A phenylalanine in a loop, with acidic residues close on either side, is the most distinctive feature of this site. The target is a retrotransposon Copia-like N-terminal domain-containing protein from Vitis vinifera, and the binder is a nanobody. All structures and binding effects here are computed predictions, not experimental measurements.

Target sequence: MAFSSSASSNVIFAPPNIGHLVSIKLSDTNYLIWSSQIVLVLKSHDLMGFVDGFEPCPSKSLDGSLNPAYILWNKKDQCVLSWINATLSDKVLASVYGITSAREVWSSLANKFASQSRTRVHHLKRKL

Starting nanobody: EVQLVESGGGLVQAGGSLRLSCVASGIDIEDNMLAWYRQPPGNERDWVATIREYSTKYADSVKGRFTVSRDNAKNTLYLQMNSLEPEDTATYYCWDNDNEIWGQGTLVTVSS

Predicted complex (target, then binder):
């Protein structure tokens, strides 16, 4: 049995299974719908700060020792990252392979797909 | 062009106070999420404080001693640092989360 060296509570972050809460995989035509589902899951678990920047990474060290706040932060960050990755098609996942931060993957996907989604929405509006 | 320029760093005795300023140009910072980071000599850049419209957050190491604020009329972000300790010695940077830009940094040295 190994506890974190933190003096905080014994409550450990247990990542929930989100497979049934996110019904689609990200493709080049559904970014807006996909992102809205992820955002709802993140907000419902108070994890939106890991992708919007309001939960920044604390220092790894505190007074020469491993920072307990960093340990907890990293568990949550990696949980969000794993949720995002699990909702990506194999091709999309390959394109963000090696990114180890939830915020960085989120930003990369937004840059890669948001303009395609805006272009598609703009095109649909013009059809009327 | 968007720029963030920090100032107010310097040498201060332990227990003293300093106020850092970060003046933004090329953008309006009123509603942006902004932050202070610091990089102690030979170490990684560490988060210090974040401010958005109605919320602030602080690293545990500075909570109760540092206060982040902004003055929208001057387009300026501030960090008030009180009860300074030698461990607060670092180059301090401001960060605009929405535009993803850093300032150049201002050095703070706290002597015992």
């Amino acid at each position: 049995m190994a506890f974190s060296s933190s003096a905080s509570s014994n409550v450990i972050f247990a990542p929930p299974n989100i497979g049934h809460l996110v019904s689609i995989k990200l493709s080049d035509t559904n970014y807006l719908i996909w992102s809205s589902q992820i955002v709802l899951v993140l907000k419902s678990h108070d994890l939106m700060g890991f992708v919007d920047g309001f939960e920044p990474c604390p220092s790894k060290s505190l007074d020469g020792s491993l920072n307990p706040a960093y340990i907890l932060w990293n568990k949550k960050d990696q949980c969000v990252l794993s949720w995002i990755n699990a909702t990506l098609s194999d091709k999309v996942l390959a394109s963000v392979y090696g990114i180890t931060s939830a915020r960085e993957v989120w930003s990369s996907l937004a840059n890669k797909f948001a303009s395609q989604s805006r272009t598609r929405v703009h095109h649909l509006k013009r059809k009327l | 062009e968007v720029q963030l320029v920090e100032s107010g760093g310097g040498l201060v005795q332990a227990g003293g106070s300093l106020r850092l300023s970060c003046v933004a140009s090329g953008i309006d910072i009123e509603d942006n999420m902004l932050a202070w980071y610091r990089q102690p000599p030979g170490n990684e850049r560490d988060w210090v404080a974040t401010i958005r419209e109605y919320s602030t957050k602080y690293a545990d190491s500075v909570k109760g001693r540092f206060t982040v604020s902004r003055d929208n009329a001057k387009n300026t972000l501030y960090l008030q640092m009180n009860s300074l300790e030698p461990e607060d010695t670092a180059t301090y940077y401001c960060w605009d989360n929405d535009n993803e830009i850093w300032g150049q940094g201002t050095l703070v040295t706290v002597s015992s």

Numbering runs sequentially along each chain, and mutations always refer to the binder. At the start, binder Met33 in CDR1 and Thr50, Arg52, Ser55 and Lys57 in CDR2 surround that phenylalanine, target Phe54. From CDR3, Asn97 and Glu100 reach target Arg103.

## Design 1

Met33Gln+Ser55Arg+Lys57Leu vs. the running best: predicted to be far weaker. All three original side chains lie against target Phe54, and Lys57 also hydrogen-bonds to its backbone and pairs with target Glu55. Leucine can do neither, but with no reliable pose for the variant, the loss cannot be assigned.

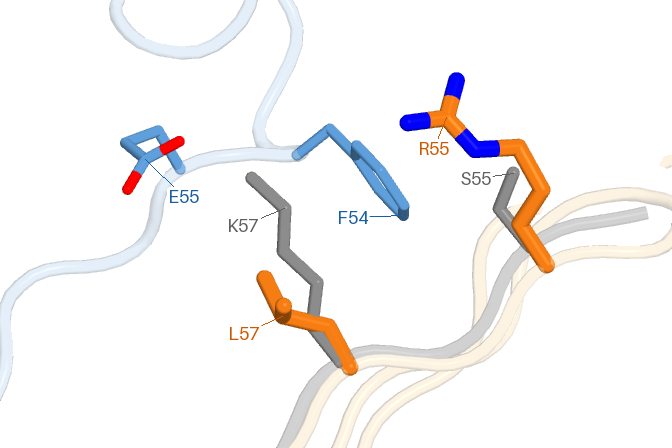
Lys57Leu and Ser55Arg laid onto the earlier pose near target Phe54 and Glu55, with old side chains gray, new ones orange and target residues blue. Dashes in these pictures mark polar contacts in a single prediction; the text goes by what most predictions agree on, which may be fewer bonds.

## Design 2

Model output for Arg52Glu+Ser55Pro+Asn97Leu: greatly impaired binding to the target. No convincing pose emerges. Glutamate replaces the salt-bridge partner of target Asp52 with a like charge, proline constrains CDR2, and leucine lacks the amide with which Asn97 can hydrogen-bond. Any of these could contribute.

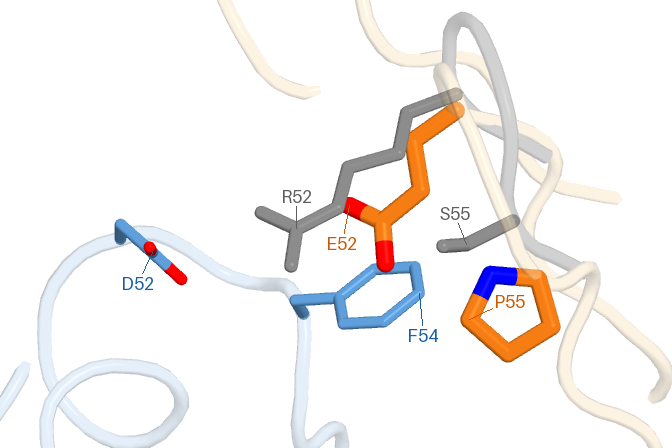
Arg52Glu and Ser55Pro laid onto the earlier pose, with target Asp52 and Phe54.

## Design 3

If Met33Gln is engineered into this binder, the target is predicted to find it a tighter partner. Methionine simply rests on target Gly53 and Phe54. Glutamine keeps the Phe54 contact and hydrogen-bonds to the backbone of target Asp52 and Gly53. A similar reach with a polar tip seems to suit this exposed backbone, and the mutation is carried forward.

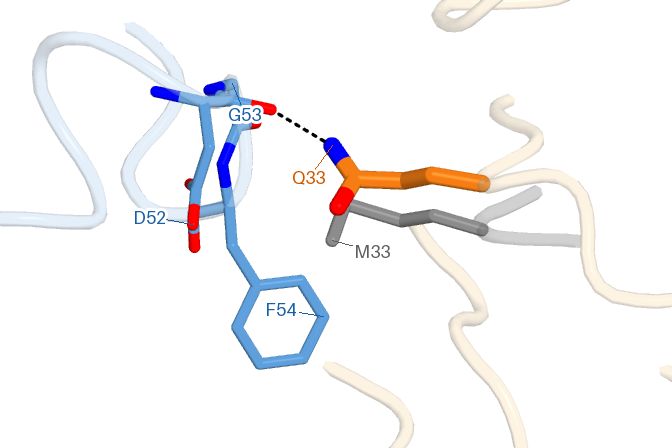
Met33Gln beside target Asp52, Gly53 and Phe54.

## Design 4

Glu100Lys vs. the running best: much weaker in the prediction. In the current pose, this CDR3 glutamate hydrogen-bonds to target Ser107, while the lysine variant cannot be placed reliably. A positive charge near target Arg103 is a plausible cause.

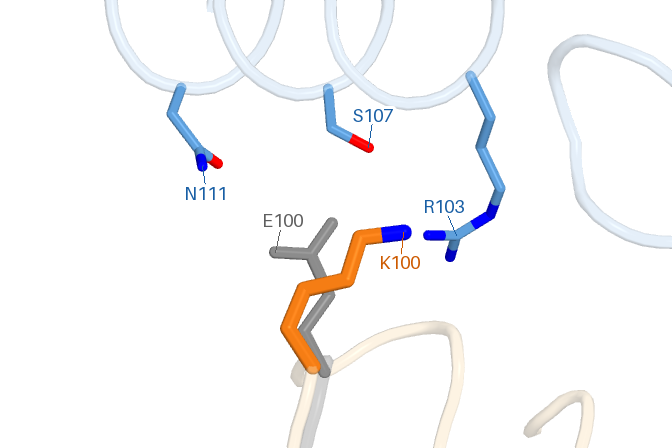
Glu100Lys laid onto the earlier pose, with target Arg103, Ser107 and Asn111.

## Design 5

Model output for Thr50Val+Arg52His+Asn97Gly: severely impaired binding to the target. Val50 packs against target Phe54 and Pro56, but His52 only touches target Asp52, where arginine forms a salt bridge. Gly97 gives up the hydrogen bonds to target Asp52 and Arg103. The pose moves, and despite new contacts elsewhere, binder Lys57 loses its bond to the target backbone. Together, these polar losses probably outweigh the added packing.

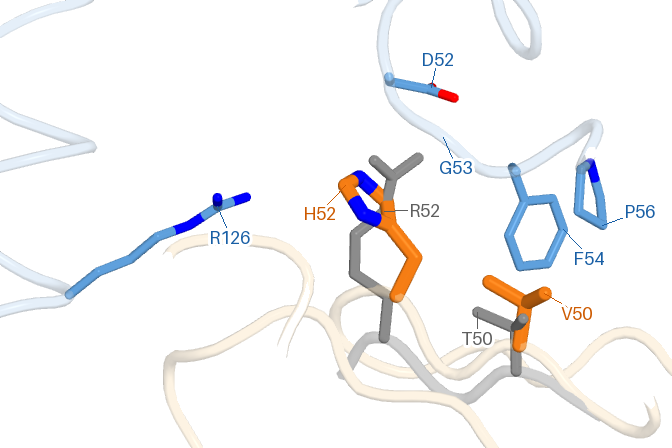
Arg52His and Thr50Val, with the old binder laid onto the new pose, near target Asp52, Gly53, Phe54 and Pro56.

## Design 6

If Gln33Met+Ser55Arg+Lys57Leu is engineered into this binder, the target should find it a far looser partner, by prediction. Met33 forfeits glutamine's backbone hydrogen bonds, and Leu57 keeps only packing against target Phe54 and Glu55. In the shifted pose, Arg55 pairs with target Asp52 and binder Thr50 bonds to the Phe54 backbone, but binder Arg52 and Asn97 lose their polar links to Asp52. Reverting position 33 likely explains part of the drop.

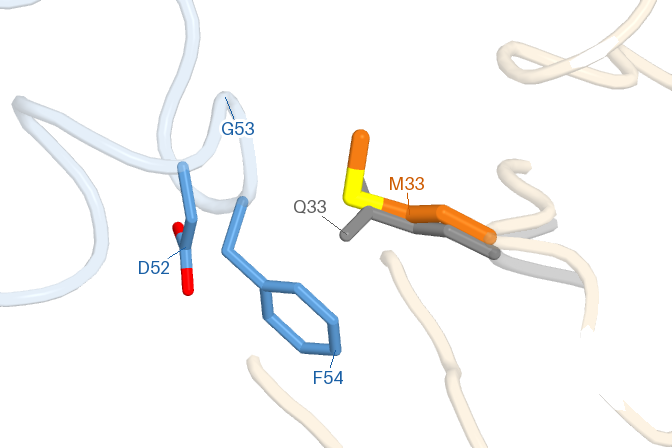
Gln33Met, with the old binder laid onto the new pose, beside target Asp52, Gly53 and Phe54.

## Design 7

Arg52Gly+Ser55Gln+Asn97Trp vs. the running best: computed to be far weaker. There is no dependable pose. Glycine removes a side chain that meets target Asp52 and Phe54, and tryptophan brings bulk where a small amide bridges target Asp52 and Arg103. The individual effects remain unresolved.

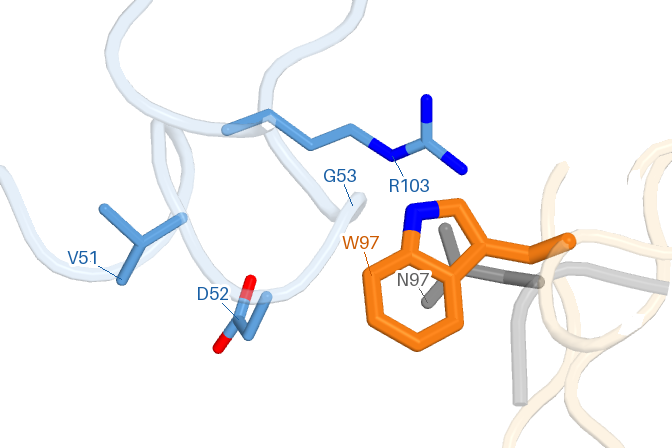
Asn97Trp with target Val51, Asp52, Gly53 and Arg103.

## Design 8

Model output for Gln33Glu+Thr50Ile+Asn97Leu: strongly impaired binding to the target. The placement is uncertain, so we have only chemistry to go on. Glu33 cannot donate side-chain hydrogen bonds and brings negative charge toward target Asp52, while Ile50 and Leu97 remove polar groups facing target Phe54 and Arg103.

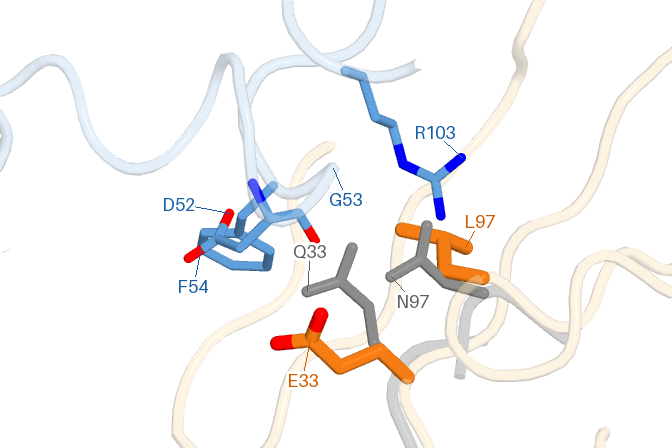
Gln33Glu and Asn97Leu laid onto the earlier pose, with target Asp52, Gly53, Phe54 and Arg103.

## Design 9

If Asp28Asn+Asn32His+Asn97Asp is engineered into this binder, the target is expected to find it a tighter partner. CDR1 positions 28 and 32 make no lasting target contact before or after. Asp97 trades asparagine's hydrogen bonds for a salt bridge with target Arg103. As the pose adjusts, binder Thr50 bonds to the target Phe54 backbone in place of Lys57, and framework Asp46 gains contacts with target Ser59. The charge pair is an appealing explanation, though it is not isolated. All three mutations are kept.

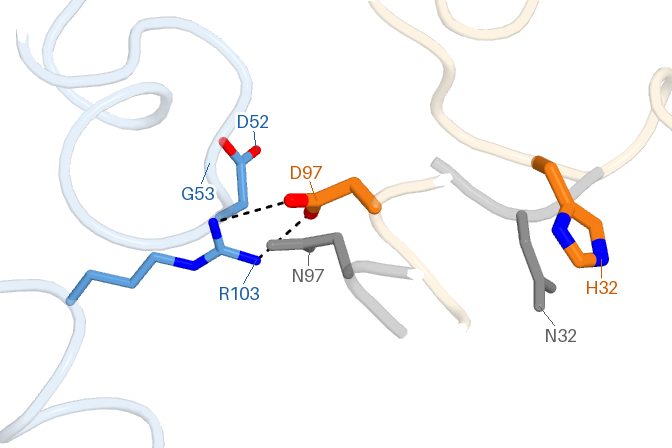
Asn97Asp and Asn32His, with target Asp52, Gly53 and Arg103.

## Design 10

Ser55Arg vs. the running best: predicted to be stronger. Arginine keeps serine's contact with target Phe54 and reaches target Asp52 to form a salt bridge. Binder Arg52 relinquishes that pairing, and binder Asp46 loses a hydrogen bond to target Ser59, so position 55 may simply offer a better approach to the acid. The mutation is carried forward. Its benefit here suggests that companion mutations drove the losses in designs 1 and 6.

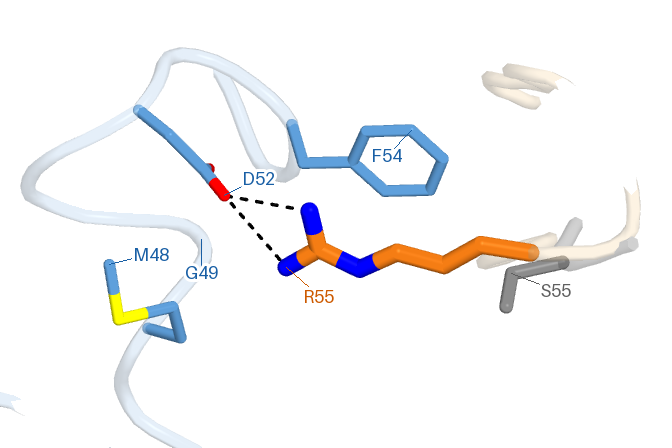
Ser55Arg with target Met48, Gly49, Asp52 and Phe54.

## Design 11

Model output for Ile51Pro: greatly impaired binding to the target. Ile51 only grazes target Phe54, so lost contact hardly explains why no credible pose remains. Proline probably distorts the strand carrying binder Thr50 and Arg52.

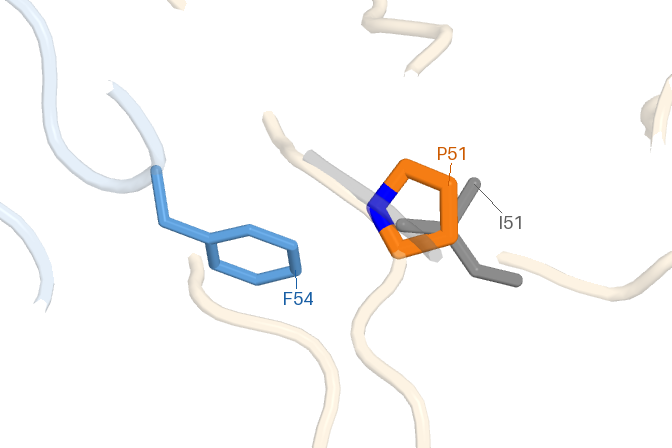
Ile51Pro laid onto the earlier pose beside target Phe54.

## Design 12

If Thr50Glu+Ile51Val+Asp97Ser is engineered into this binder, the target is predicted to find it a much looser partner. The complex is poorly defined. Glu50 replaces the compact threonine bonded to the target Phe54 backbone with a charge near an acidic loop, and Ser97 cannot form a salt bridge with target Arg103. Val51 looks milder, but is not tested alone.

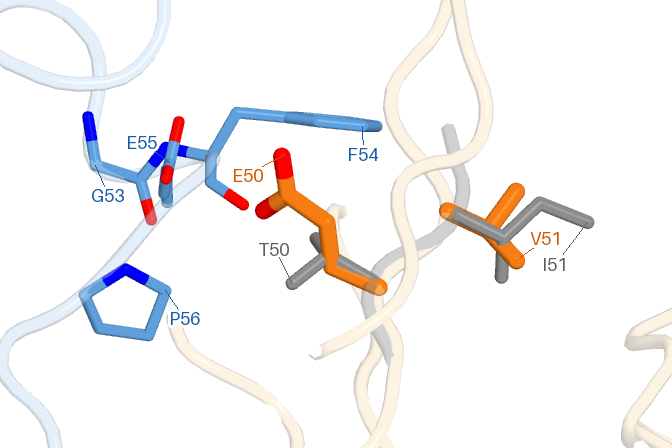
Thr50Glu and Ile51Val laid onto the earlier pose, with target Gly53, Phe54, Glu55 and Pro56.

## Design 13

Asp97Tyr vs. the running best: far weaker, as modelled. Tyrosine lies against target Asp52, Gly53 and Arg103 and hydrogen-bonds to the arginine, but the salt bridge is gone. Broader contact apparently cannot replace a small, complementary charge here.

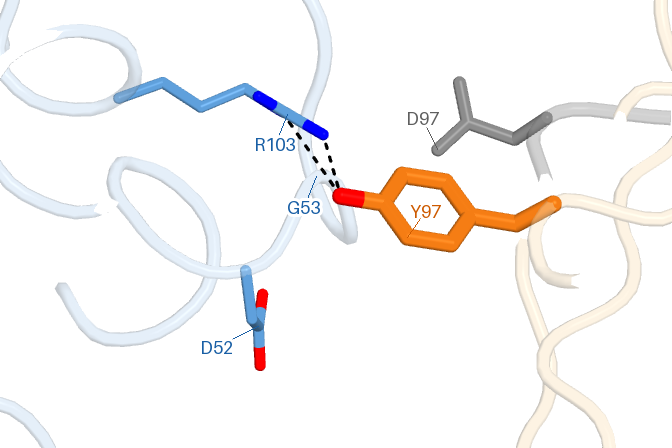
Asp97Tyr with target Asp52, Gly53 and Arg103.

## Design 14

Model output for Lys57Leu: severely impaired binding to the target. Lysine lays its chain along target Phe54 and Glu55 and forms salt bridges with target Asp46 and Glu55. With leucine, the pose changes and this position has no stable target contact. The charge appears to anchor CDR2, which also fits the outcomes of designs 1 and 6.

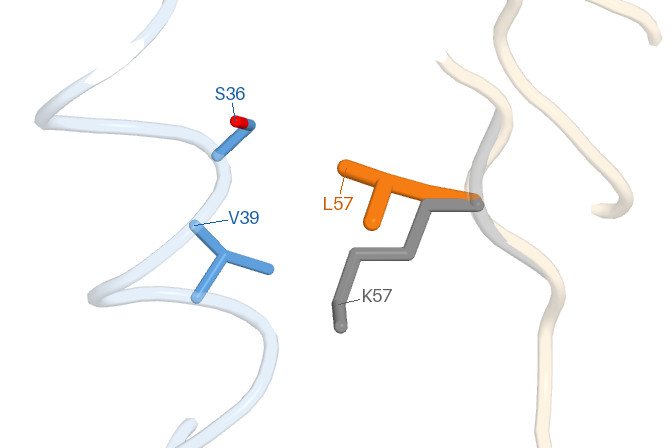
Lys57Leu, with the old binder laid onto the new pose, near target Ser36 and Val39.

## Design 15

If Thr50Asn+Thr56Val+Asp97Arg is engineered into this binder, the target is expected to find it a far looser partner. No trustworthy pose results. Arg97 would face target Arg103 with a like charge, making it a natural suspect. However, Asn50 also alters a close contact with target Phe54, and Val56 changes a residue that just brushes it.

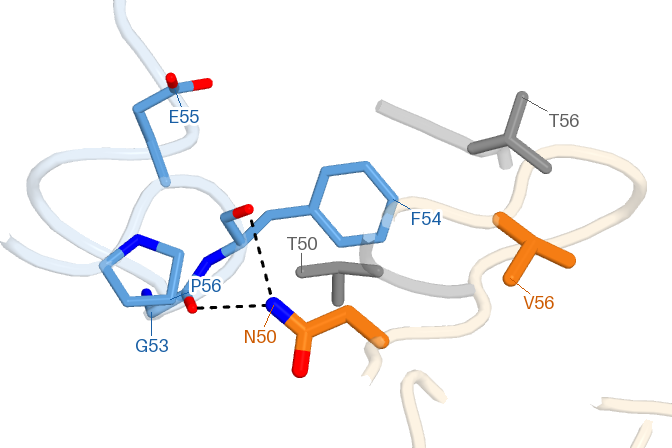
Thr50Asn and Thr56Val, with target Gly53, Phe54, Glu55 and Pro56.

## Design 16

Gln33Phe+Arg52Trp+Arg55Lys vs. the running best: predicted to be much weaker. The variant has no well-supported placement. Phe33 lacks glutamine's hydrogen-bonding tip, and together with Trp52 it may crowd target Phe54. Lys55 keeps its charge, though it may meet target Asp52 differently.

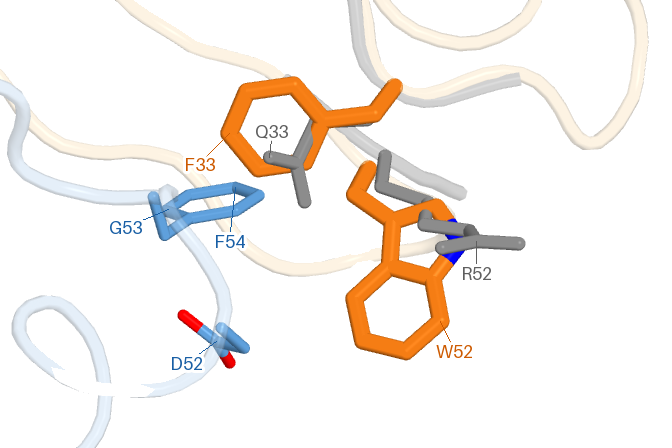
Gln33Phe and Arg52Trp laid onto the earlier pose, with target Asp52, Gly53 and Phe54.

## What this target wants

Design 10 is the best overall, carrying Asp28Asn+Asn32His+Met33Gln+Ser55Arg+Asn97Asp. It is predicted to bind far better than the start, with moderate confidence in the modelled interface.

Final nanobody: EVQLVESGGGLVQAGGSLRLSCVASGINIEDHQLAWYRQPPGNERDWVATIREYRTKYADSVKGRFTVSRDNAKNTLYLQMNSLEPEDTATYYCWDDDNEIWGQGTLVTVSS

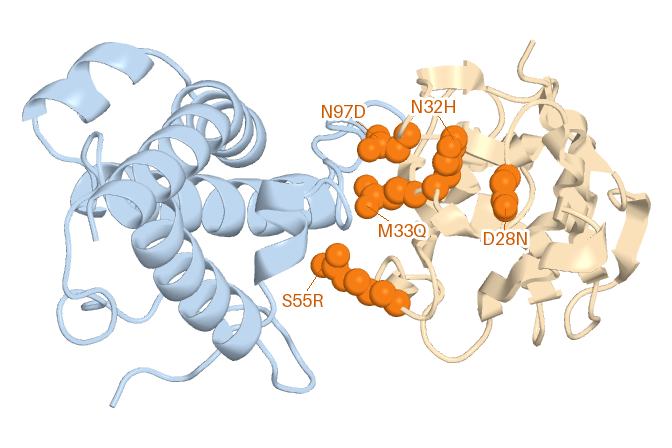
The final complex, with the target pale blue, the binder pale orange and side chains that differ from the start as orange spheres.

The predictions favor surrounding target Phe54 with side chains that both pack and offer a polar group. Binder Gln33 and Thr50 hydrogen-bond to the loop's backbone, Arg55 pairs with target Asp52, and Lys57 pairs with target Asp46 and Glu55, while Arg52 adds packing. Opposite target Arg103, they favor a small acid at binder position 97.

The framework extends the interface, although these positions are never varied: binder Asn43 meets target Asp63, binder Asp46 meets target Ser59, and binder Trp47 rests on target Glu55 and Pro56.

Single mutations argue against leucine at binder position 57, tyrosine at 97, lysine at 100 and proline at 51. Replacing Thr50 or Arg52 also fares badly, but only in combinations, so that warning is less certain. Overall, the predictions favor matched charges and backbone hydrogen bonds over added hydrophobic bulk.